# Reading a minibinder interface on an IS200-like transposase domain

The surface this binder covers is mostly a helix rich in aromatic side chains, together with the loops at its ends and a neighbouring patch of β-strands. It belongs to a transposase IS200-like domain-containing protein from Bdellovibrionales.

Target sequence: MKQTSLLPQPNLECGGSLKNTRKQQRTLSSKRPTHLVLKANRSTLFKNRDFIQRTMDRQARKFHHRILTSSIQKNHIHILIRFFDRASYIKFIRALTGLLARKLGRGLWKFRPFTKVLTWGRETWNVNNYIFKNEMEVFGIWSYQPRRRGASNPSQKR

Starting minibinder, 78 residues: DEDRRRLNEAAERWWRAFQAIMDGSDEEVEELEEELERIVREASRINPHFERVSRRRRGVVIDGVGSLRSYRELYRAQ

Backbone model:
Amino acid sequence: MKQTSLLPQPNLECGGSLKNTRKQQRTLSSKRPTHLVLKANRSTLFKNRDFIQRTMDRQARKFHHRILTSSIQKNHIHILIRFFDRASYIKFIRALTGLLARKLGRGLWKFRPFTKVLTWGRETWNVNNYIFKNEMEVFGIWSYQPRRRGASNPSQKR
Amino acid sequence: DEDRRRLNEAAERWWRAFQAIMDGSDEEVEELEEELERIVREASRINPHFERVSRRRRGVVIDGVGSLRSYRELYRAQ
């Protein structure tokens, strides 16, 4: 490991399509919510949303995490969640991604899980709003328009 | 078509009203919450998922901080 403990702290994002984050220990918090994103290579998630939702809920309960809200899109999942601790996070993410890949086909996941630890207040509010818009869009309620004021998700690049 | 347009308008109205809660006066919040409930009732007749999505969003506020008032205070302090 490089001597990087003196880098500006904290680096609250990890995984997903972010380059060079694979070599860092993932920043986690048991007190702040986390924006978790799982991105698939296929657009099969929404049509399997009932199975996916049940699996997410079951695994979160098993490992003592609290899902605050979520949205299952066609090829990715947004989850706003409080993790219990690092060991339980590791078990949760391995179980969840594995169970979903077993059901939906090998090679399901495009990237490692993306996580960003959020502040309560503004960051959580913004991510909650973003997840709301995504949920409305996938159910055909809202024609999402990127770049509208307050619509962007600063914690995730697409 | 017309239902998609009405839902899109409802979602935009809901979004704007909900954002105003965070920055509004305490008097405005009461009126805005009533407006939010009206929007949800109208839109849910067309698409029942509207009410579920709206409720999940409010749950984040309550589960995290205990109340909308406390969340507004935390939000505004940042």
């Amino acid at each position: 490991m490089k001597q990087t403990s003196l880098l500006p702290q904290p680096n609250l994002e990890c995984g997903g399509s972010l380059k060079n984050t694979r070599k860092q220990q993932r920043t986690l918090s048991s007190k702040r919510p986390t924006h978790l994103v799982l991105k698939a290579n296929r657009s099969t998630l929404f049509k399997n949303r009932d199975f996916i939702q049940r699996t997410m809920d079951r695994q979160a309960r098993k490992f003592h995490h609290r899902i605050l809200t979520s949205s299952i899109q066609k090829n990715h999942i947004h989850i706003l969640i409080r993790f219990f601790d690092r060991a339980s996070y590791i078990k949760f993410i391995r179980a969840l991604t594995g169970l979903l890949a077993r059901k939906l086909g090998r090679g399901l996941w495009k990237f490692r899980p993306f996580t960003k630890v959020l502040t309560w207040g503004r960051e959580t509010w913004n991510v909650n709003n973003y997840i709301f818009k995504n949920e409305m869009e996938v159910f055909g309620i809202w024609s999402y328009q990127p770049r509208r004021r307050g619509a962007s998700n600063p914690s995730q690049k697409r | 078509d017309e239902d998609r347009r009405r839902l899109n308008e409802a979602a935009e109205r809901w979004w704007r009203a909900f954002q105003a809660i965070m920055d509004g006066s305490d008097e405005e919040v009461e009126e805005l919450e009533e407006e939010l409930e009206r929007i949800v009732r109208e839109a849910s007749r067309i698409n029942p998922h509207f009410e579920r999505v709206s409720r999940r969003r409010r749950g984040v506020v309550i589960d995290g901080v205990g109340s909308l008032r406390s969340y507004r205070e935390l939000y505004r302090a940042q």

Binder helices 1 and 3 lie along the target helix, which presents Trp125, Phe132 and Met136, while binder helix 4 meets the loop around target Gly121. Each variant adds one mutation to the parent, the best design so far. All structures and binding effects here are computed and would need experiments to confirm them.

## Along the target helix

The first variant is Arg57Lys, in binder helix 3. The arginine rests against target Asn128 and Phe132, with a backbone hydrogen bond to Asn128. The mutation is expected to help, and this variant becomes the parent. Lysine keeps the backbone bond and the Phe132 contact, and adds a hydrogen bond to target Asn129. The benefit may owe less to that bond than to removing the bulky guanidinium group.

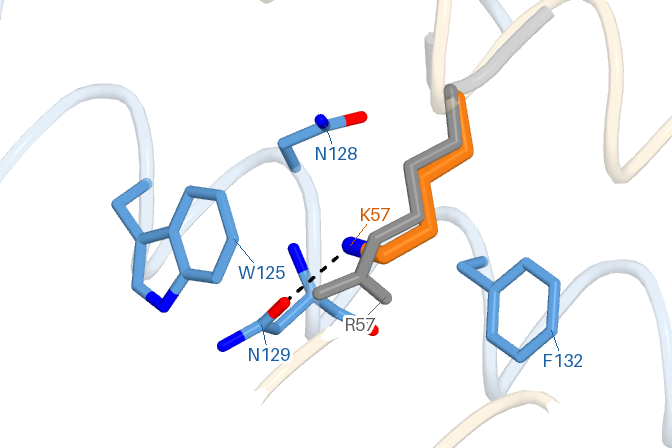
Arg57Lys, with the old side chain gray, the new one orange, and target Trp125, Asn128, Asn129 and Phe132 blue. Throughout, dashed lines are the polar contacts of just the one model drawn; some don't hold up in repeat predictions, and the text doesn't count them.

Phe50Leu, in the same helix, replaces a ring lying against target Met136 and Ile141. The modelled interaction gets weaker, so Phe50 stays. Leucine touches target Phe132 and Met136 but not Ile141, suggesting that the larger ring spans this hydrophobic patch better.

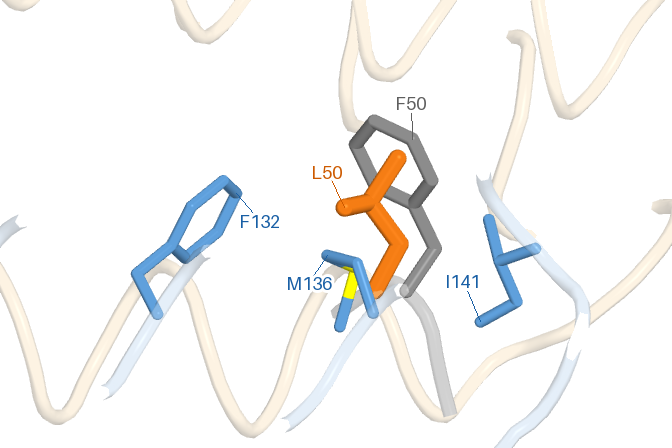
Phe50Leu beside target Phe132, Met136 and Ile141.

In helix 1, Gln19Lys changes a glutamine that leans on target Trp125 and hydrogen-bonds to both Trp125 and Asn129. This variant is expected to be a weaker binder and is set aside. Lysine touches Asn129 but makes neither bond, so a charged amine is probably a poor substitute for the neutral amide.

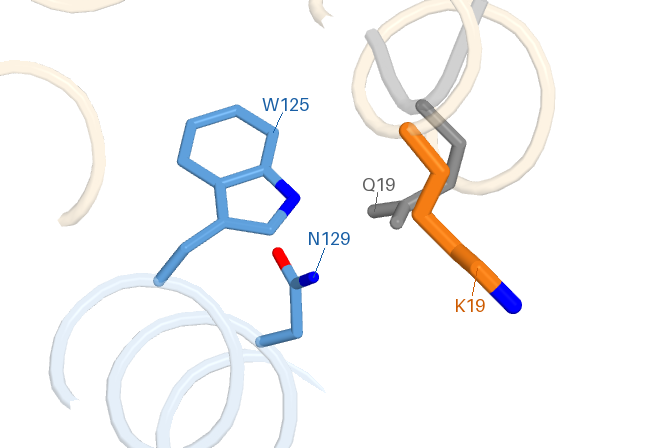
Gln19Lys with target Trp125 and Asn129.

Ala11Met lengthens a helix 1 side chain that touches target Trp142. Predicted binding is about the same, and the parent keeps alanine. Methionine also reaches target Phe132, Lys133 and Met136, but binder Trp15 loses contact with Trp142, and binder Gln19 loses its bond to target Asn129. The gains and losses may cancel.

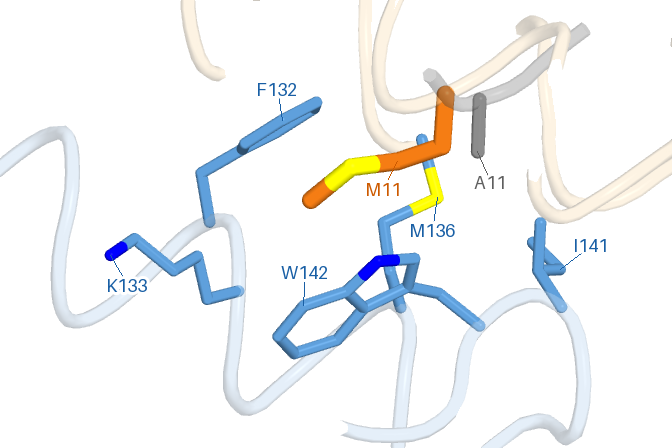
Ala11Met among target Phe132, Lys133, Met136, Ile141 and Trp142.

Arg56Phe alters a helix 3 arginine that forms a salt bridge with target Glu135 in the starting model, but in the parent only grazes target Gln53, Leu68, Thr69 and Ser70. The mutation is expected to hurt and is dropped. Phenylalanine meets target Trp125, while binder Gln19 loses its hold on that residue. The new ring may draw the binder into a less favorable position.

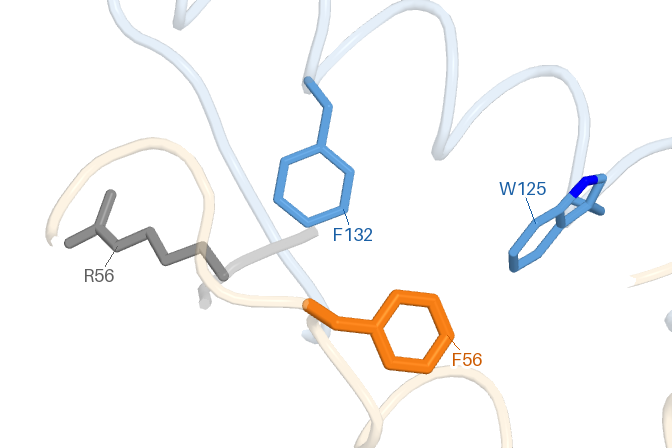
Arg56Phe near target Trp125 and Phe132, with the old binder laid onto the new pose.

Gln19Phe puts a ring in place of the amide that bonds to target Trp125 and Asn129. The modelled interaction gets much weaker, and glutamine stays. Phenylalanine touches both residues but cannot hydrogen-bond through its side chain, and binder Phe50 and Val53 lose contact with target Met136. The disturbance appears to spread across the interface.

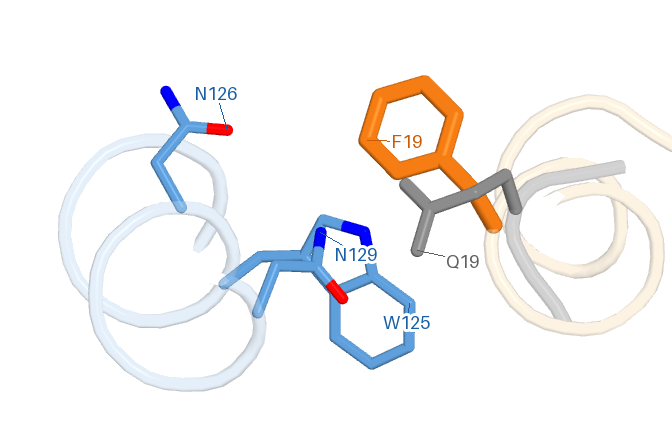
Gln19Phe with target Trp125, Asn126 and Asn129.

Arg56Ala trims the arginine that skims target Gln53, Leu68, Thr69 and Ser70. The result is expected to be a stronger binder and becomes the parent. Alanine itself only brushes Leu68 and Thr69. Elsewhere, binder Glu12 gains contact with target Trp142 and binder Leu74 with target Trp120 and Gly121, although binder Gln19 gives up its bond to target Asn129. A small side chain here plausibly lets the rest of the binder settle.

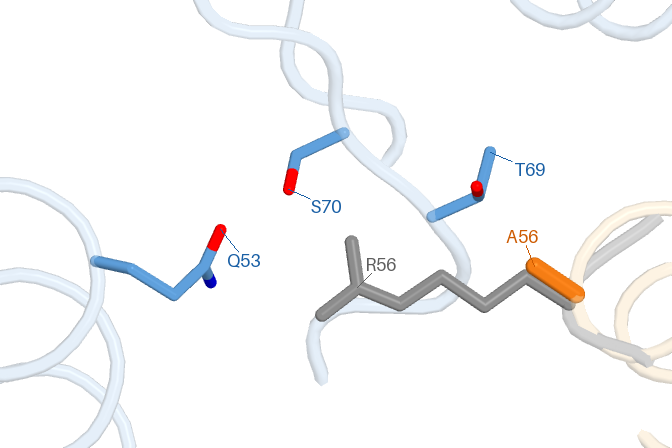
Arg56Ala facing target Gln53, Thr69 and Ser70.

## Around target Asn129 and Phe132

Trp15Phe shrinks a helix 1 aromatic that, in the parent, lies against target Phe132 and Trp142. The modelled interaction gets stronger, and the mutation is carried forward. Phenylalanine keeps both contacts and adds target Asn129 and Lys133, probably because the smaller ring fits more closely against the target helix.

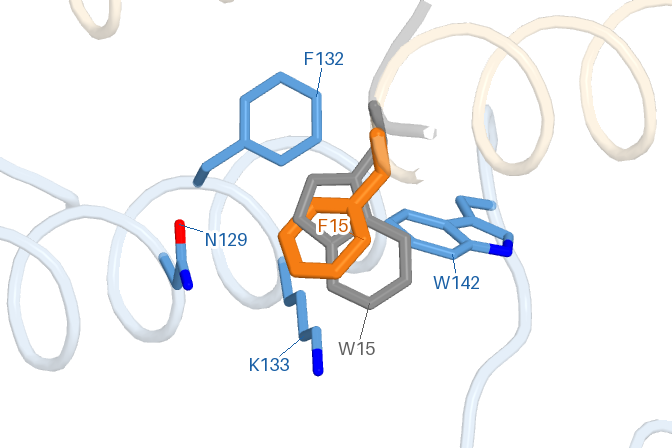
Trp15Phe among target Asn129, Phe132, Lys133 and Trp142.

Lys57Ser shortens the lysine that touches target Phe132, bonds to Asn129 and makes a backbone bond to Asn128. Little change in binding is expected, so lysine remains. Serine keeps the backbone bond and the Phe132 contact, and trades the Asn129 bond for one to Asn128. The link to Asn129 therefore seems replaceable.

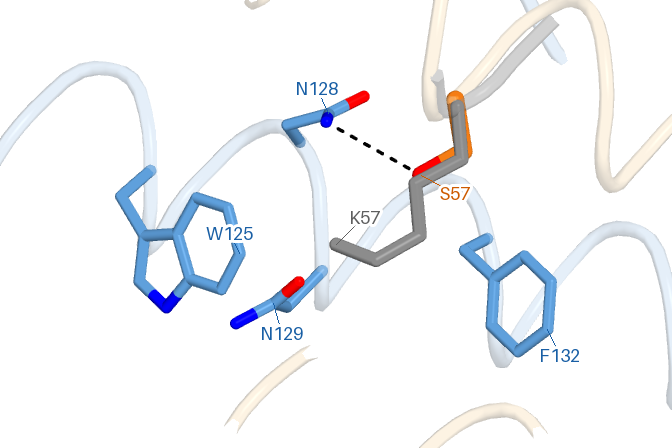
Lys57Ser with target Trp125, Asn128, Asn129 and Phe132.

Gln19Tyr replaces a glutamine that still rests on target Trp125 and hydrogen-bonds to it. This is expected to hurt greatly and is not kept. Tyrosine touches only target Asn129, and the distant backbone bond between binder Asn8 and target Ile141 disappears. Its hydroxyl apparently cannot stand in for the amide, and the ring may displace helix 1.

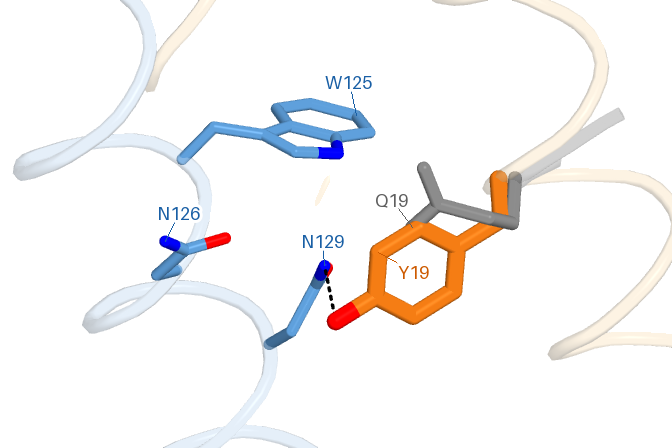
Gln19Tyr beside target Trp125, Asn126 and Asn129.

Gln19Glu keeps the shape of the side chain bonded to target Trp125 but gives it a negative charge. The variant is expected to be a much weaker binder, and the parent stands. Glutamate leaves Trp125 for a salt bridge with target Lys133, while target Ile141 loses its links to binder Asn8 and Asn47. The new charge pair likely cannot repay those losses.

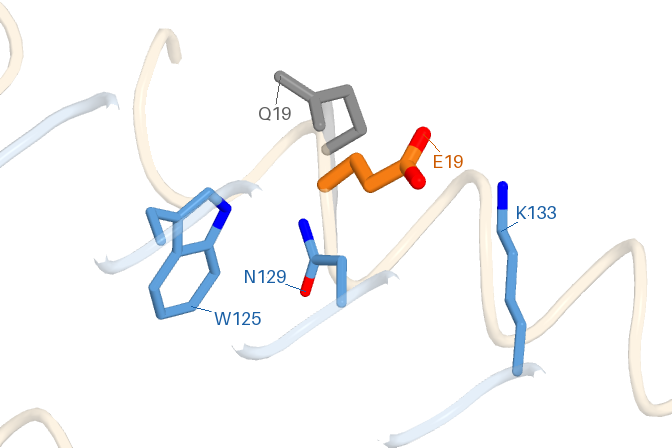
Gln19Glu with target Trp125, Asn129 and Lys133.

Ser54Val changes a helix 3 serine at the fringe of target Phe132 and Met136. The modelled interaction is essentially unchanged, and serine is retained. Valine makes the same glancing contacts, so its added hydrophobic surface probably finds little to bury against.

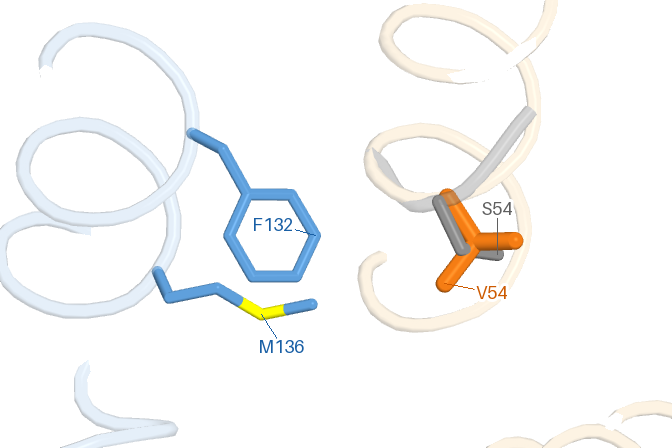
Ser54Val near target Phe132 and Met136.

## The Trp142 loop, the strands and the helix between them

Ala11Arg places a long, charged side chain where alanine meets target Trp142. The modelled interaction gets far weaker, so alanine stays. Arginine touches target Met136 and Trp142, but binder Glu12 and Phe15 lose Trp142, and binder Asn8 loses its backbone bond to target Ile141. Arginine seems to pry helix 1 away from this loop.

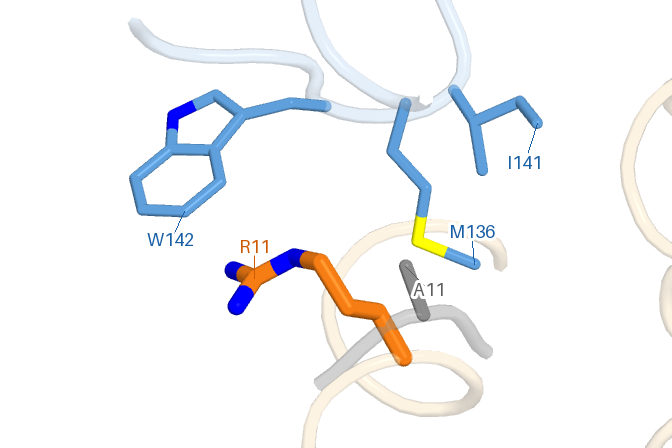
Ala11Arg beside target Met136, Ile141 and Trp142.

Over the strands, Asp63Glu extends an acid that pairs with target Arg66 and touches Leu68. The mutation is expected neither to help nor to hurt, and is not adopted. Glutamate holds both contacts and adds a salt bridge to target Arg82. The costs of desolvation and of ordering a longer side chain may offset that gain.

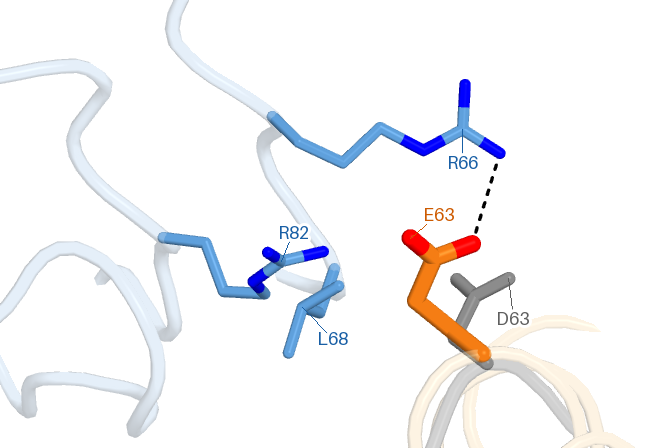
Asp63Glu with target Arg66, Leu68 and Arg82.

Lys57Ala removes most of the side chain that bonds to target Asn129 and lies against Phe132. Predicted binding holds about level, and the parent keeps lysine. Alanine preserves the Phe132 contact and the backbone bond to target Asn128, while binder Gln19 picks up a bond to Asn129. This suggests that the lysine amine is dispensable.

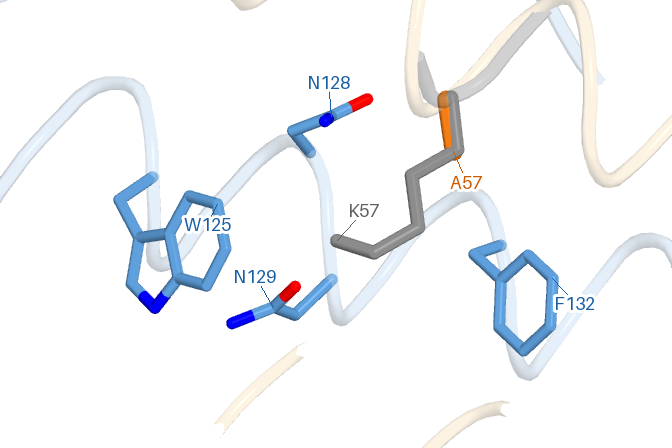
Lys57Ala with target Trp125, Asn128, Asn129 and Phe132.

Ala11Val adds a branch to the side chain touching target Trp142. A much weaker binder is expected, and the mutation is discarded. Valine contacts target Phe132, Met136 and Trp142, but binder Phe15 again loses Trp142, and binder Asn8 its backbone bond to target Ile141. Since methionine is tolerated in an earlier parent, size alone is an unlikely cause. Valine branches next to the backbone and may be unable to bend aside.

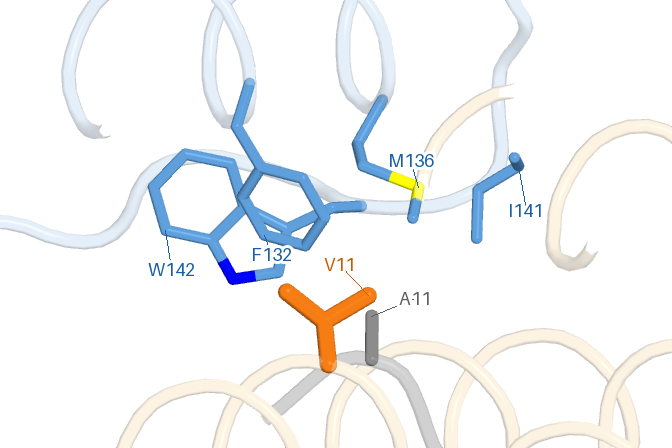
Ala11Val among target Phe132, Met136, Ile141 and Trp142.

## The whole interface

The best design combines Arg57Lys, Arg56Ala and Trp15Phe. It is expected to be a much stronger binder than the starting design, and its interface is predicted with confidence.

Final sequence: DEDRRRLNEAAERWFRAFQAIMDGSDEEVEELEEELERIVREASRINPHFERVSRAKRGVVIDGVGSLRSYRELYRAQ

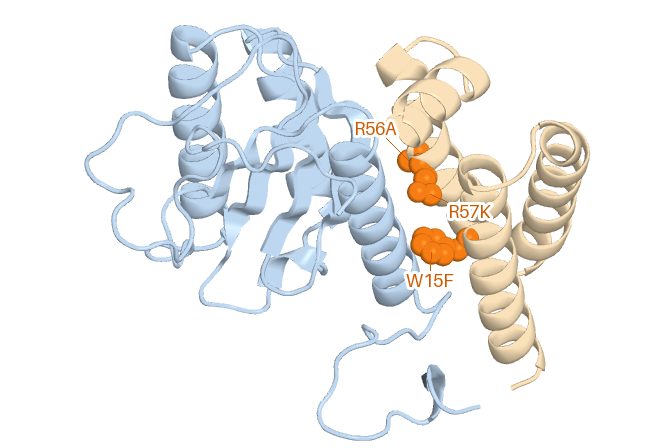
The final complex, with the target pale blue, the binder pale orange and the mutated side chains as orange spheres.

The predictions favor a binder that covers target Trp125, Phe132, Met136, Ile141 and Trp142 with closely fitting hydrophobic groups. Phenylalanine is preferred over tryptophan at binder position 15 and over leucine at 50. Position 19 calls for glutamine, whose neutral amide bonds to target Trp125; the charged and aromatic replacements tried there all weaken predicted binding.

Alanine suits binder position 56 better than arginine or phenylalanine. At 11, alanine suffices and methionine is tolerated, while valine and arginine are best avoided. Position 57 accepts lysine, serine or alanine, with arginine less favored. Either acid at 63 can pair with target Arg66, and valine at 54 offers nothing over serine.

Across the interface, the models disfavor new contacts that come at the expense of the hydrogen bond from binder Gln19 to target Trp125, or of the backbone bond from binder Asn8 to target Ile141.